# A nanobody against a lipocalin-like protein

The binder covers a surface made mostly of β-strands, where hydrophobic and aromatic side chains lie among acidic ones. It belongs to a lipocalin-like domain-containing protein from Flavobacteriales.

Target: MKKILMMSLGVFALMSCSNDDENENAVSIVGTWKESKIVIYNGTNNAVLDTELPDDCDKKNTYEFTSNGILNSKIFYTKSDGICEEDGFFSESYTYDPATKKITVAGTTTDVIQLTQNELQIVYDVNDENGDGVDDQVVMFMYR

Starting nanobody: EVQLVESGGGLVQAGGSLRLSCVASGITRGSIYLAWYRQPPGNERDWVATIGLLIIGYADSVKGRFTVSRDNAKNTLYLQMNSLEPEDTATYYCWDHDHKIWGQGTLVTVSS

Predicted structure:
Amino acid sequence: MKKILMMSLGVFALMSCSNDDENENAVSIVGTWKESKIVIYNGTNNAVLDTELPDDCDKKNTYEFTSNGILNSKIFYTKSDGICEEDGFFSESYTYDPATKKITVAGTTTDVIQLTQNELQIVYDVNDENGDGVDDQVVMFMYR
Amino acid sequence: EVQLVESGGGLVQAGGSLRLSCVASGITRGSIYLAWYRQPPGNERDWVATIGLLIIGYADSVKGRFTVSRDNAKNTLYLQMNSLEPEDTATYYCWDHDHKIWGQGTLVTVSS
Repeated sequence: MKKILMMSLGVFALMSCSNDDENENAVSIVGTWKESKIVIYNGTNNAVLDTELPDDCDKKNTYEFTSNGILNSKIFYTKSDGICEEDGFFSESYTYDPATKKITVAGTTTDVIQLTQNELQIVYDVNDENGDGVDDQVVMFMYR
Repeated sequence: EVQLVESGGGLVQAGGSLRLSCVASGITRGSIYLAWYRQPPGNERDWVATIGLLIIGYADSVKGRFTVSRDNAKNTLYLQMNSLEPEDTATYYCWDHDHKIWGQGTLVTVSS
């Protein structure tokens, strides 16, 4: 009967909801980012093991992703006498693939956990931080 | 408490290669930035190379000849030095930016 075919048309309305996902994928990594924190996640259960905040010198660091594929980094360090001094200015090529959420800098590839208008989360390291024999994730949180 | 111990220094002929290691002890949370510096005899300590997730950088004098790397499972920073020149003669130090500590240094002597 004709009404059976009309029940299947309700599925088409659900397909229009995918537009919100496309808008999230359009967020650009281009811009200047600063560290907000580093979070260490347990590799077994994903619980937060620790959160490290940048010190006053680390807060001066900047990470600029340019539209032409260059990462410009200005990095500061605290000398033994407590004076904050610029360690260097570094320029490296980068690529970011939003479909896979993979970022490559100078030939090293890692995961982008989150990229929004104001937040970037990059897996910095995978290491057994708590000594339980399972590697934990070290994630750098950045803001703009 | 984190301590850094460099090794792999020694005497080498010009054109030769050495690999330096810097082993961290006193297990801590991972360091974001690790670096190599060198102090030539009678001179100030000069930057050589830095490694972090988002950066790998080299002084112009060592680009193409030196490679910095790390093995986080071993808590070890490396410096592969190729095509060594007499001007590379120095005491080499590792630096942990996040813990603000230096190693003790390892001497590299490049003879002509």

All structures and outcomes here are computational estimates, and none has been measured. Numbering runs sequentially along each chain, not by an antibody scheme. Each mutant is made from, and compared with, the best design so far. Mutated residues are the binder's, and the partners they contact are the target's.

## The binding loops against the sheet

Following Gly57Phe in CDR2 and His97Trp in CDR3, how does predicted binding compare?

Result: It is far worse, and no reliable pose emerges. Gly57 only grazed Phe90, but His97 hydrogen-bonded to Asp58 and the Phe76 backbone and rested against Tyr77. Either bulky replacement might be responsible.

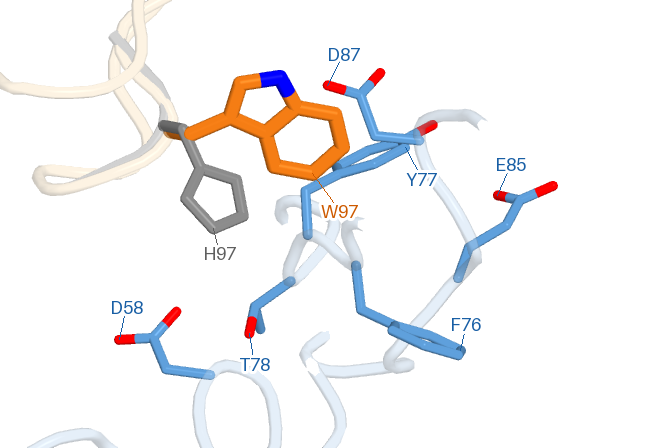
His97Trp overlaid on the earlier pose near Asp58, Phe76 and Tyr77, with the old side chain gray, the new one orange and target residues blue. Each close-up shows one of several predicted models, with close polar atoms joined by dashes; some don't hold up in repeat predictions, and the text doesn't count them.

Do Ile32Leu and Tyr33Ile, in CDR1, bring stronger predicted binding?

Result: Yes, and both are kept. Leu32 still meets Ile38 and Tyr124 but drops a backbone hydrogen bond to the latter. Ile33 retains Ile75 and gives up Tyr63, hydrogen bond included. These losses do not explain the gain.

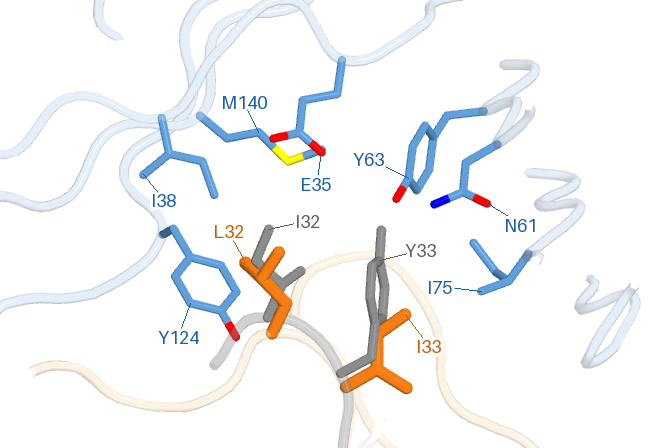
Ile32Leu and Tyr33Ile beside Ile38, Tyr63, Ile75 and Tyr124.

True or false: would Ser31Ala in CDR1 with Ile56Leu in CDR2 boost predicted affinity?

Result: True, and both carry forward. Ala31 preserves the backbone hydrogen bond to Tyr124, while Leu56 keeps Ala106 but leaves Glu92 in this model. The binder's Arg29 gains Ile38 and its Gly30 bonds to Tyr124, so CDR1 may sit better, though neither mutation can be singled out.

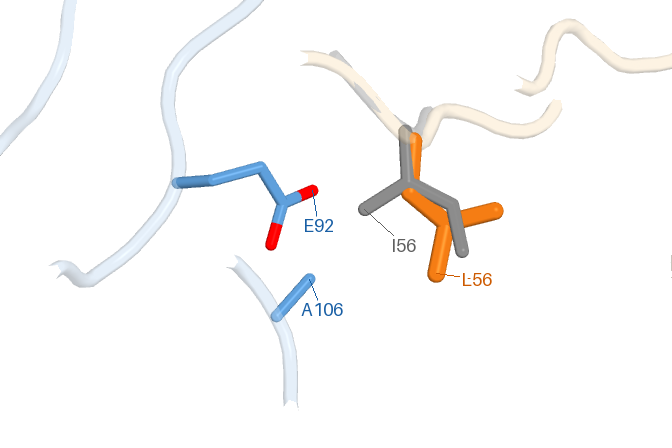
Ile56Leu beside Glu92 and Ala106.

Were the binder to carry Gly30Pro in CDR1, how would it fare?

Result: It is predicted to bind better, so proline stays. Where glycine made a backbone hydrogen bond to Tyr124, proline lies against Asp125. Its ring restricts the backbone and may hold the loop in a useful shape.

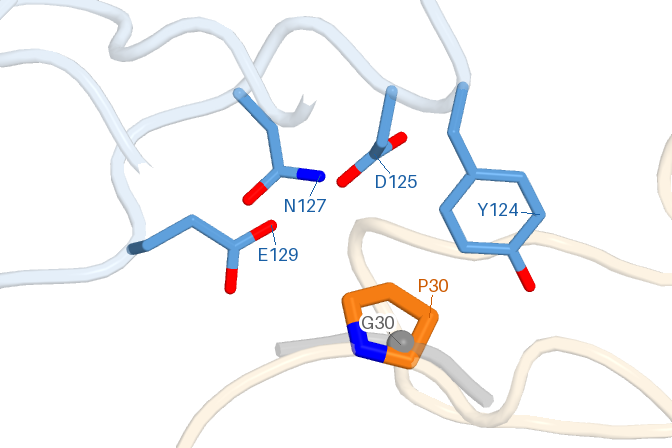
Gly30Pro near Tyr124, Asp125 and Glu129.

## CDR2 and its neighbours

Does the Leu56Lys mutant gain or lose predicted affinity?

Result: It loses a great deal. Leu56 lay against Glu92 and Ala106 in the preceding model. Now the pose shifts, and lysine finds a salt bridge with Asp125 and a backbone hydrogen bond with Tyr124. The binder's Ile33 loses Ile75, and its His97 and Lys100 lose Asp58, apparently too high a price.

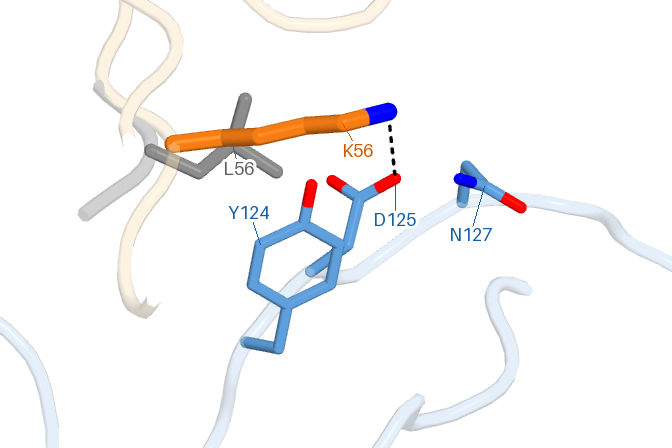
Leu56Lys near Tyr124, Asp125 and Asn127, with the old binder overlaid on the new pose.

Could Leu54Ala strengthen predicted binding?

Result: No, it greatly weakens it. Leucine reached Tyr63, Leu71 and Met142, whereas alanine reaches only Leu71. The binder's Leu53 and Leu56 lose contacts too, suggesting that a well-fitted side chain in this hydrophobic pocket anchors CDR2.

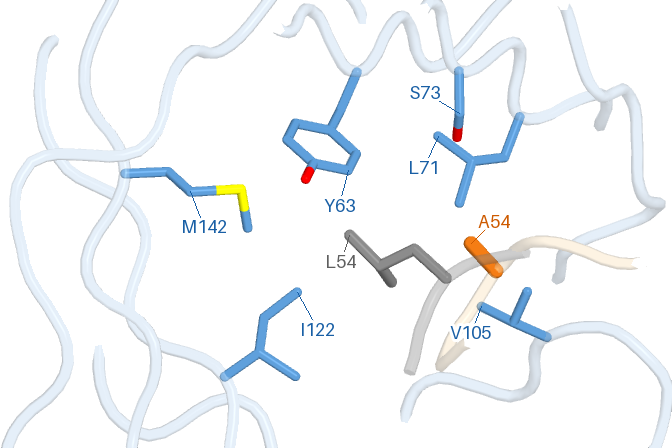
Leu54Ala among Tyr63, Leu71 and Met142.

Following Thr28Lys in CDR1 and Ile55Val in CDR2, how does predicted binding compare?

Result: It is better, and both are kept. Threonine hardly reached the target, but lysine forms salt bridges with Asp50 and Glu52. Val55 retains Ile75 and Phe90, while the binder's Leu54 adds Met140 and a backbone hydrogen bond to Ser73. Charge pairing, a closer CDR2 fit or both could contribute.

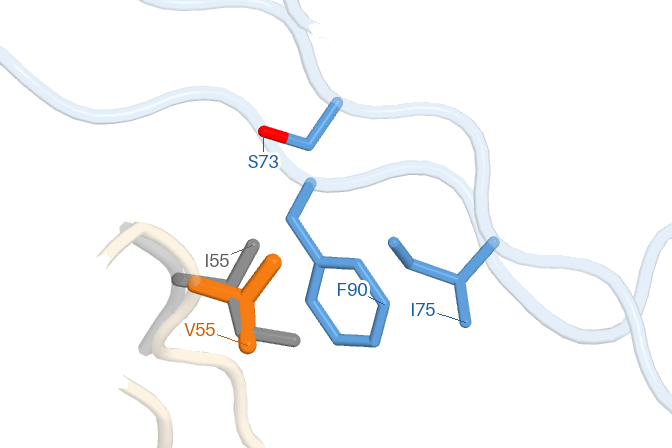
Ile55Val beside Ser73, Ile75 and Phe90.

Do Ile33Val and the CDR2 mutation Thr50Asn bring stronger predicted binding?

Result: No, it weakens sharply. Valine, one carbon shorter, loses Ile75. Asn50 keeps Phe90 and adds a hydrogen bond to Asp87, but the binder's Leu53 loses Ile122 and Met140. The new bond seemingly cannot offset the lost hydrophobic contact.

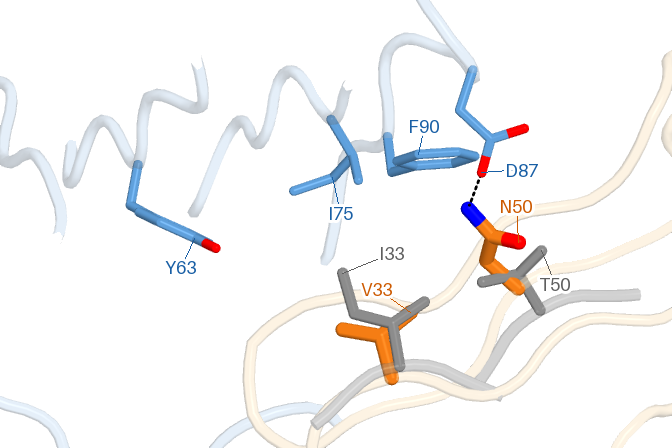
Thr50Asn and Ile33Val near Ile75, Asp87 and Phe90.

## The polar edges

True or false: would Arg29Tyr in CDR1 with His97Arg boost predicted affinity?

Result: False; it falls steeply. Tyr29 gains Tyr124 but loses Ile38 and the salt bridge to Glu52. Arg97 pairs with Asp58 yet abandons Phe76 and Tyr77, suggesting that complementary charge does not replace histidine's fit.

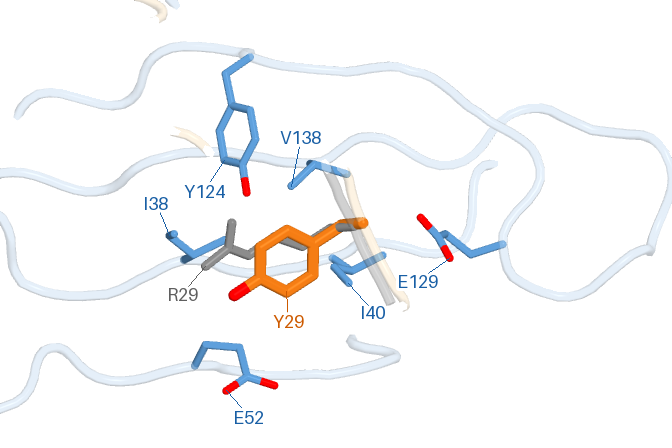
Arg29Tyr among Ile38, Ile40, Glu52 and Tyr124.

Were the binder to carry Leu56Met and His97Ile, how would it fare?

Result: It is predicted to bind worse. Met56 keeps Glu92 but loses Ala106. Isoleucine's side chain cannot hydrogen-bond, so position 97 loses its links to Asp58 and Phe76 and merely brushes Tyr77. Either loss could matter.

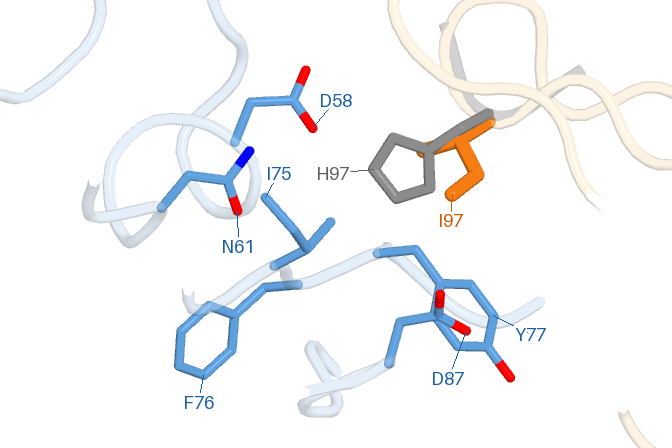
His97Ile near Asp58, Phe76 and Tyr77.

## Around the target's Tyr124 and the hydrophobic patch

Does the Pro30Met, Leu54Trp mutant gain or lose predicted affinity?

Result: It loses heavily. Met30 gives up Asp125 and the backbone hydrogen bond to Tyr124 that Pro30 makes in the best design so far. Trp54 reaches Val105 and Ile122 but loses Met140 and the Ser73 bond. A looser CDR1 or a crowded pocket could be the cause.

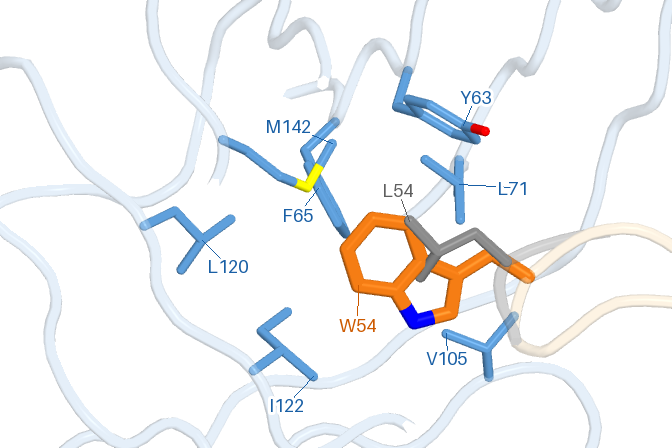
Leu54Trp among Tyr63, Leu71, Val105, Ile122 and Met142.

Could Pro30Lys strengthen predicted binding?

Result: No, it reduces it. Lysine touches Asp125 and Asn127 without forming a salt bridge, and the Tyr124 bond disappears. The binder's Arg29 and Leu32 also shed contacts, consistent with proline organizing the loop.

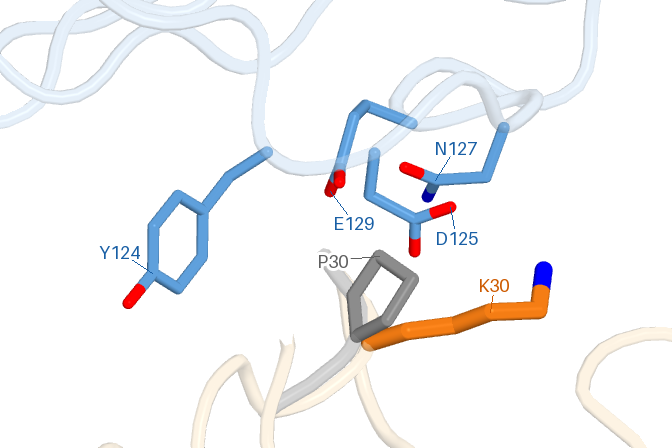
Pro30Lys near Tyr124, Asp125 and Asn127.

Following Ala31Asp and Leu56Met, how does predicted binding compare?

Result: It is worse. Asp31 keeps the backbone hydrogen bond to Tyr124 but brings negative charge toward an acidic surface, which may be unfavorable. Met56 again loses Ala106, so the blame cannot be assigned.

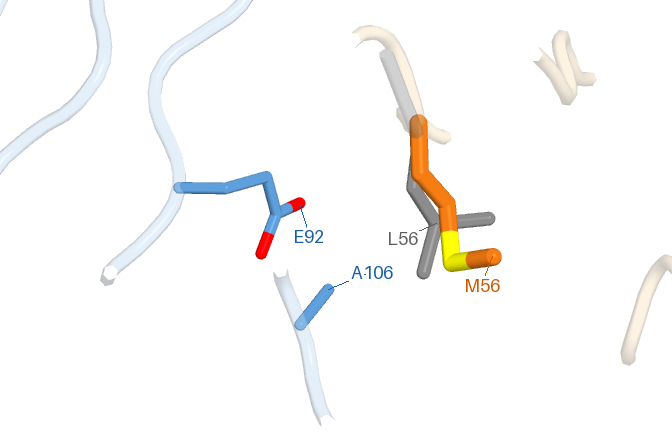
Leu56Met beside Glu92 and Ala106.

Do Ile33Val and the CDR2 mutation Leu53Gly bring stronger predicted binding?

Result: No, it becomes much weaker. Valine again misses Ile75. Leu53 covered Ile122, Tyr124 and Met140, while glycine, lacking a side chain, only skims Tyr124. Both mutations probably leave hydrophobic surface uncovered.

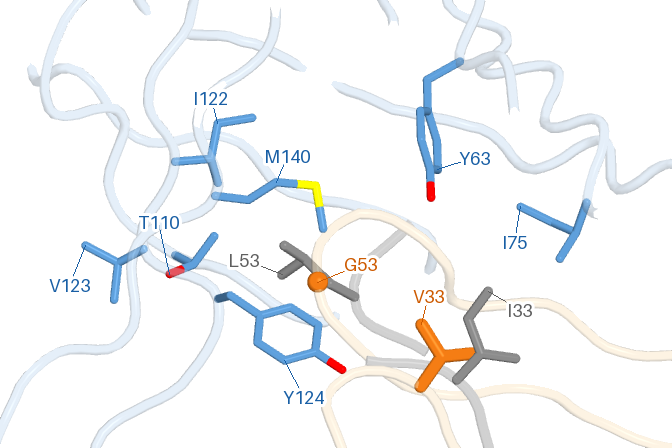
Leu53Gly and Ile33Val near Ile75, Ile122, Tyr124 and Met140.

True or false: would Lys28Arg with Ala31Trp boost predicted affinity?

Result: False; it drops a long way. Arg28 keeps both salt bridges, and Trp31 keeps the Tyr124 bond. However, the binder's Arg29 loses Ile38 and Val138, and its Leu32 loses Met140. Tryptophan's bulk may displace them, although it is not tested alone.

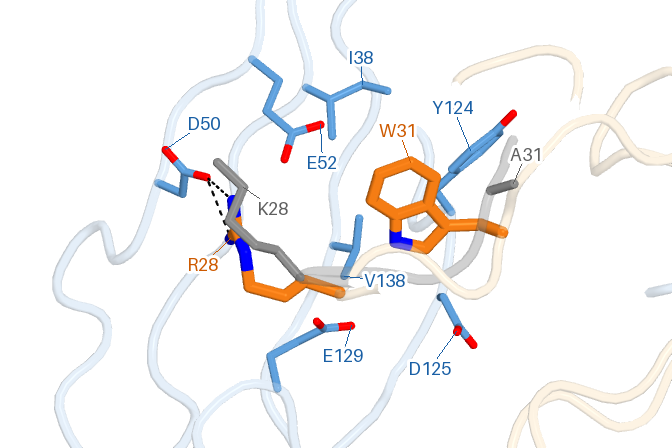
Lys28Arg and Ala31Trp near Asp50, Glu52 and Tyr124.

Were the binder to carry Arg29Tyr and Ala31Ser, how would it fare?

Result: It is predicted to bind worse. Ser31 preserves the Tyr124 bond. Tyr29 still touches Ile40 and Glu52 but loses Ile38, Val138 and the salt bridge. Arginine's long chain and charged tip plausibly suit this mixed patch better.

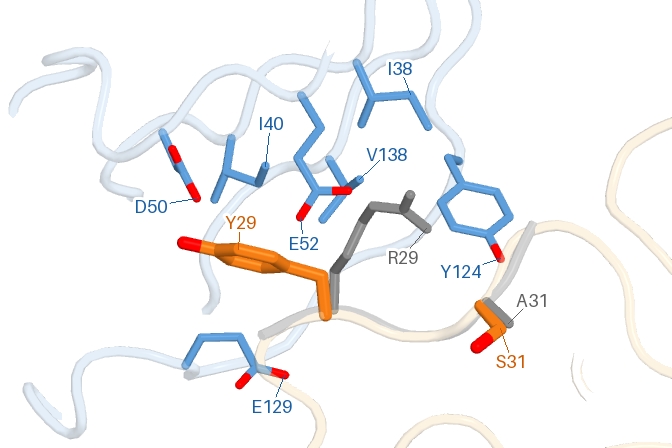
Arg29Tyr and Ala31Ser near Ile38, Ile40, Glu52, Tyr124 and Val138.

Does the Leu53Ile, Leu56Gly mutant gain or lose predicted affinity?

Result: It loses affinity. Ile53 keeps Tyr124 but trades Ile122 and Met140 for Thr108 and Thr110, perhaps because it branches nearer the backbone. Gly56 loses Ala106 and scarcely reaches Glu92.

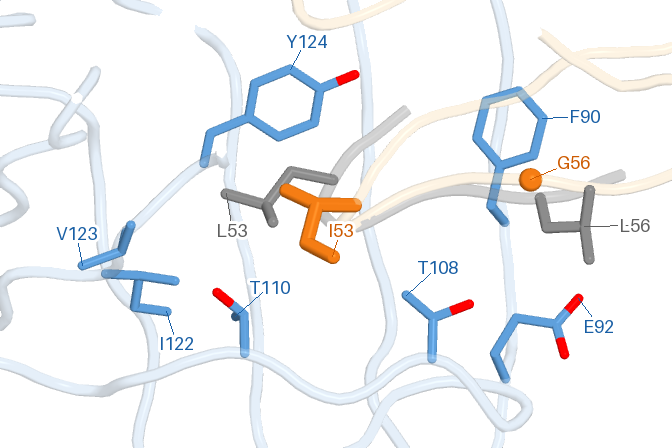
Leu53Ile and Leu56Gly near Glu92, Thr108, Thr110, Ile122 and Tyr124.

Could Ile33Asn strengthen predicted binding?

Result: No, it reduces it. Asparagine loses Ile75 and only grazes Tyr77. As with valine, this suggests that position 33 needs enough nonpolar reach to meet Ile75.

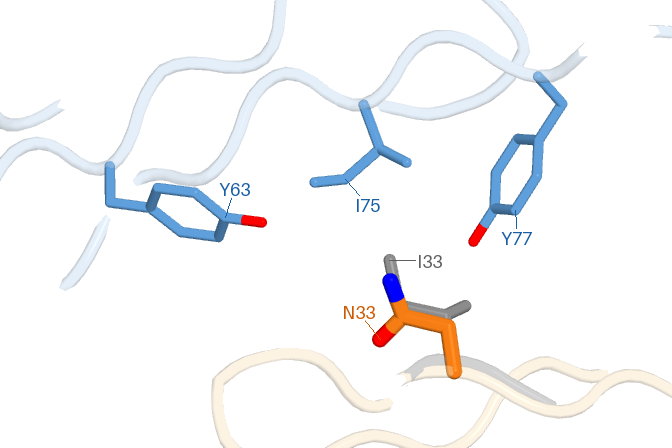
Ile33Asn near Tyr63, Ile75 and Tyr77.

## What the target wants

The best design overall carries Thr28Lys, Gly30Pro, Ser31Ala, Ile32Leu, Tyr33Ile, Ile55Val and Ile56Leu. It is predicted to bind far better than the start, with a confidently modelled interface.

Final nanobody: EVQLVESGGGLVQAGGSLRLSCVASGIKRPALILAWYRQPPGNERDWVATIGLLVLGYADSVKGRFTVSRDNAKNTLYLQMNSLEPEDTATYYCWDHDHKIWGQGTLVTVSS

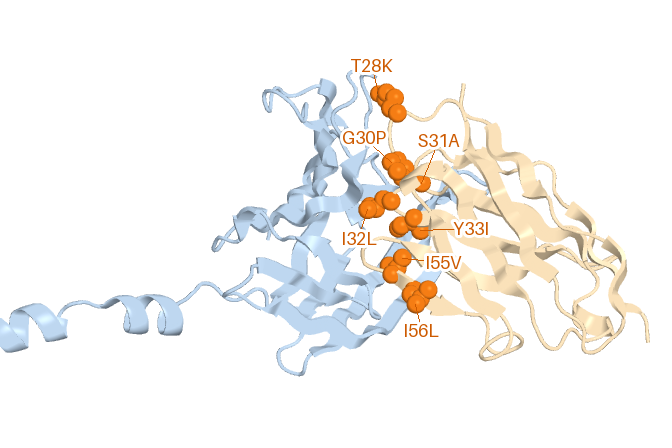
The whole final complex, with the target pale blue, the binder pale orange and side chains that differ from the start as orange spheres.

The predictions favor a centre of medium-sized aliphatic side chains. The binder's Leu54 fills the pocket formed by Tyr63, Leu71, Met140 and Met142, and its Leu32 and Leu53 cover Tyr124 and Met140. Its Ile33 and Val55 meet Ile75, and its Leu56 meets Ala106.

In CDR1, they favor rigid Pro30 and small Ala31, both bonding through the backbone to the target's Tyr124. At the edges, they favor partners for the target's acids: Lys28 for Asp50 and Glu52, Arg29 for Glu52, and His97 for Asp58. The binder's Lys100, which pairs with Asp55 and Asp58, and its Trp47, against Phe90, are never varied.

Single mutations argue against alanine at binder position 54, asparagine at 33, and lysine at 30 or 56. Paired mutations warn, less conclusively, against tryptophan at 31 or 54, shrinking 33 or 53, and replacing Arg29 or His97. Even on this acidic target, added positive charge appears useful only where it preserves the hydrophobic fit and the shape of the loops.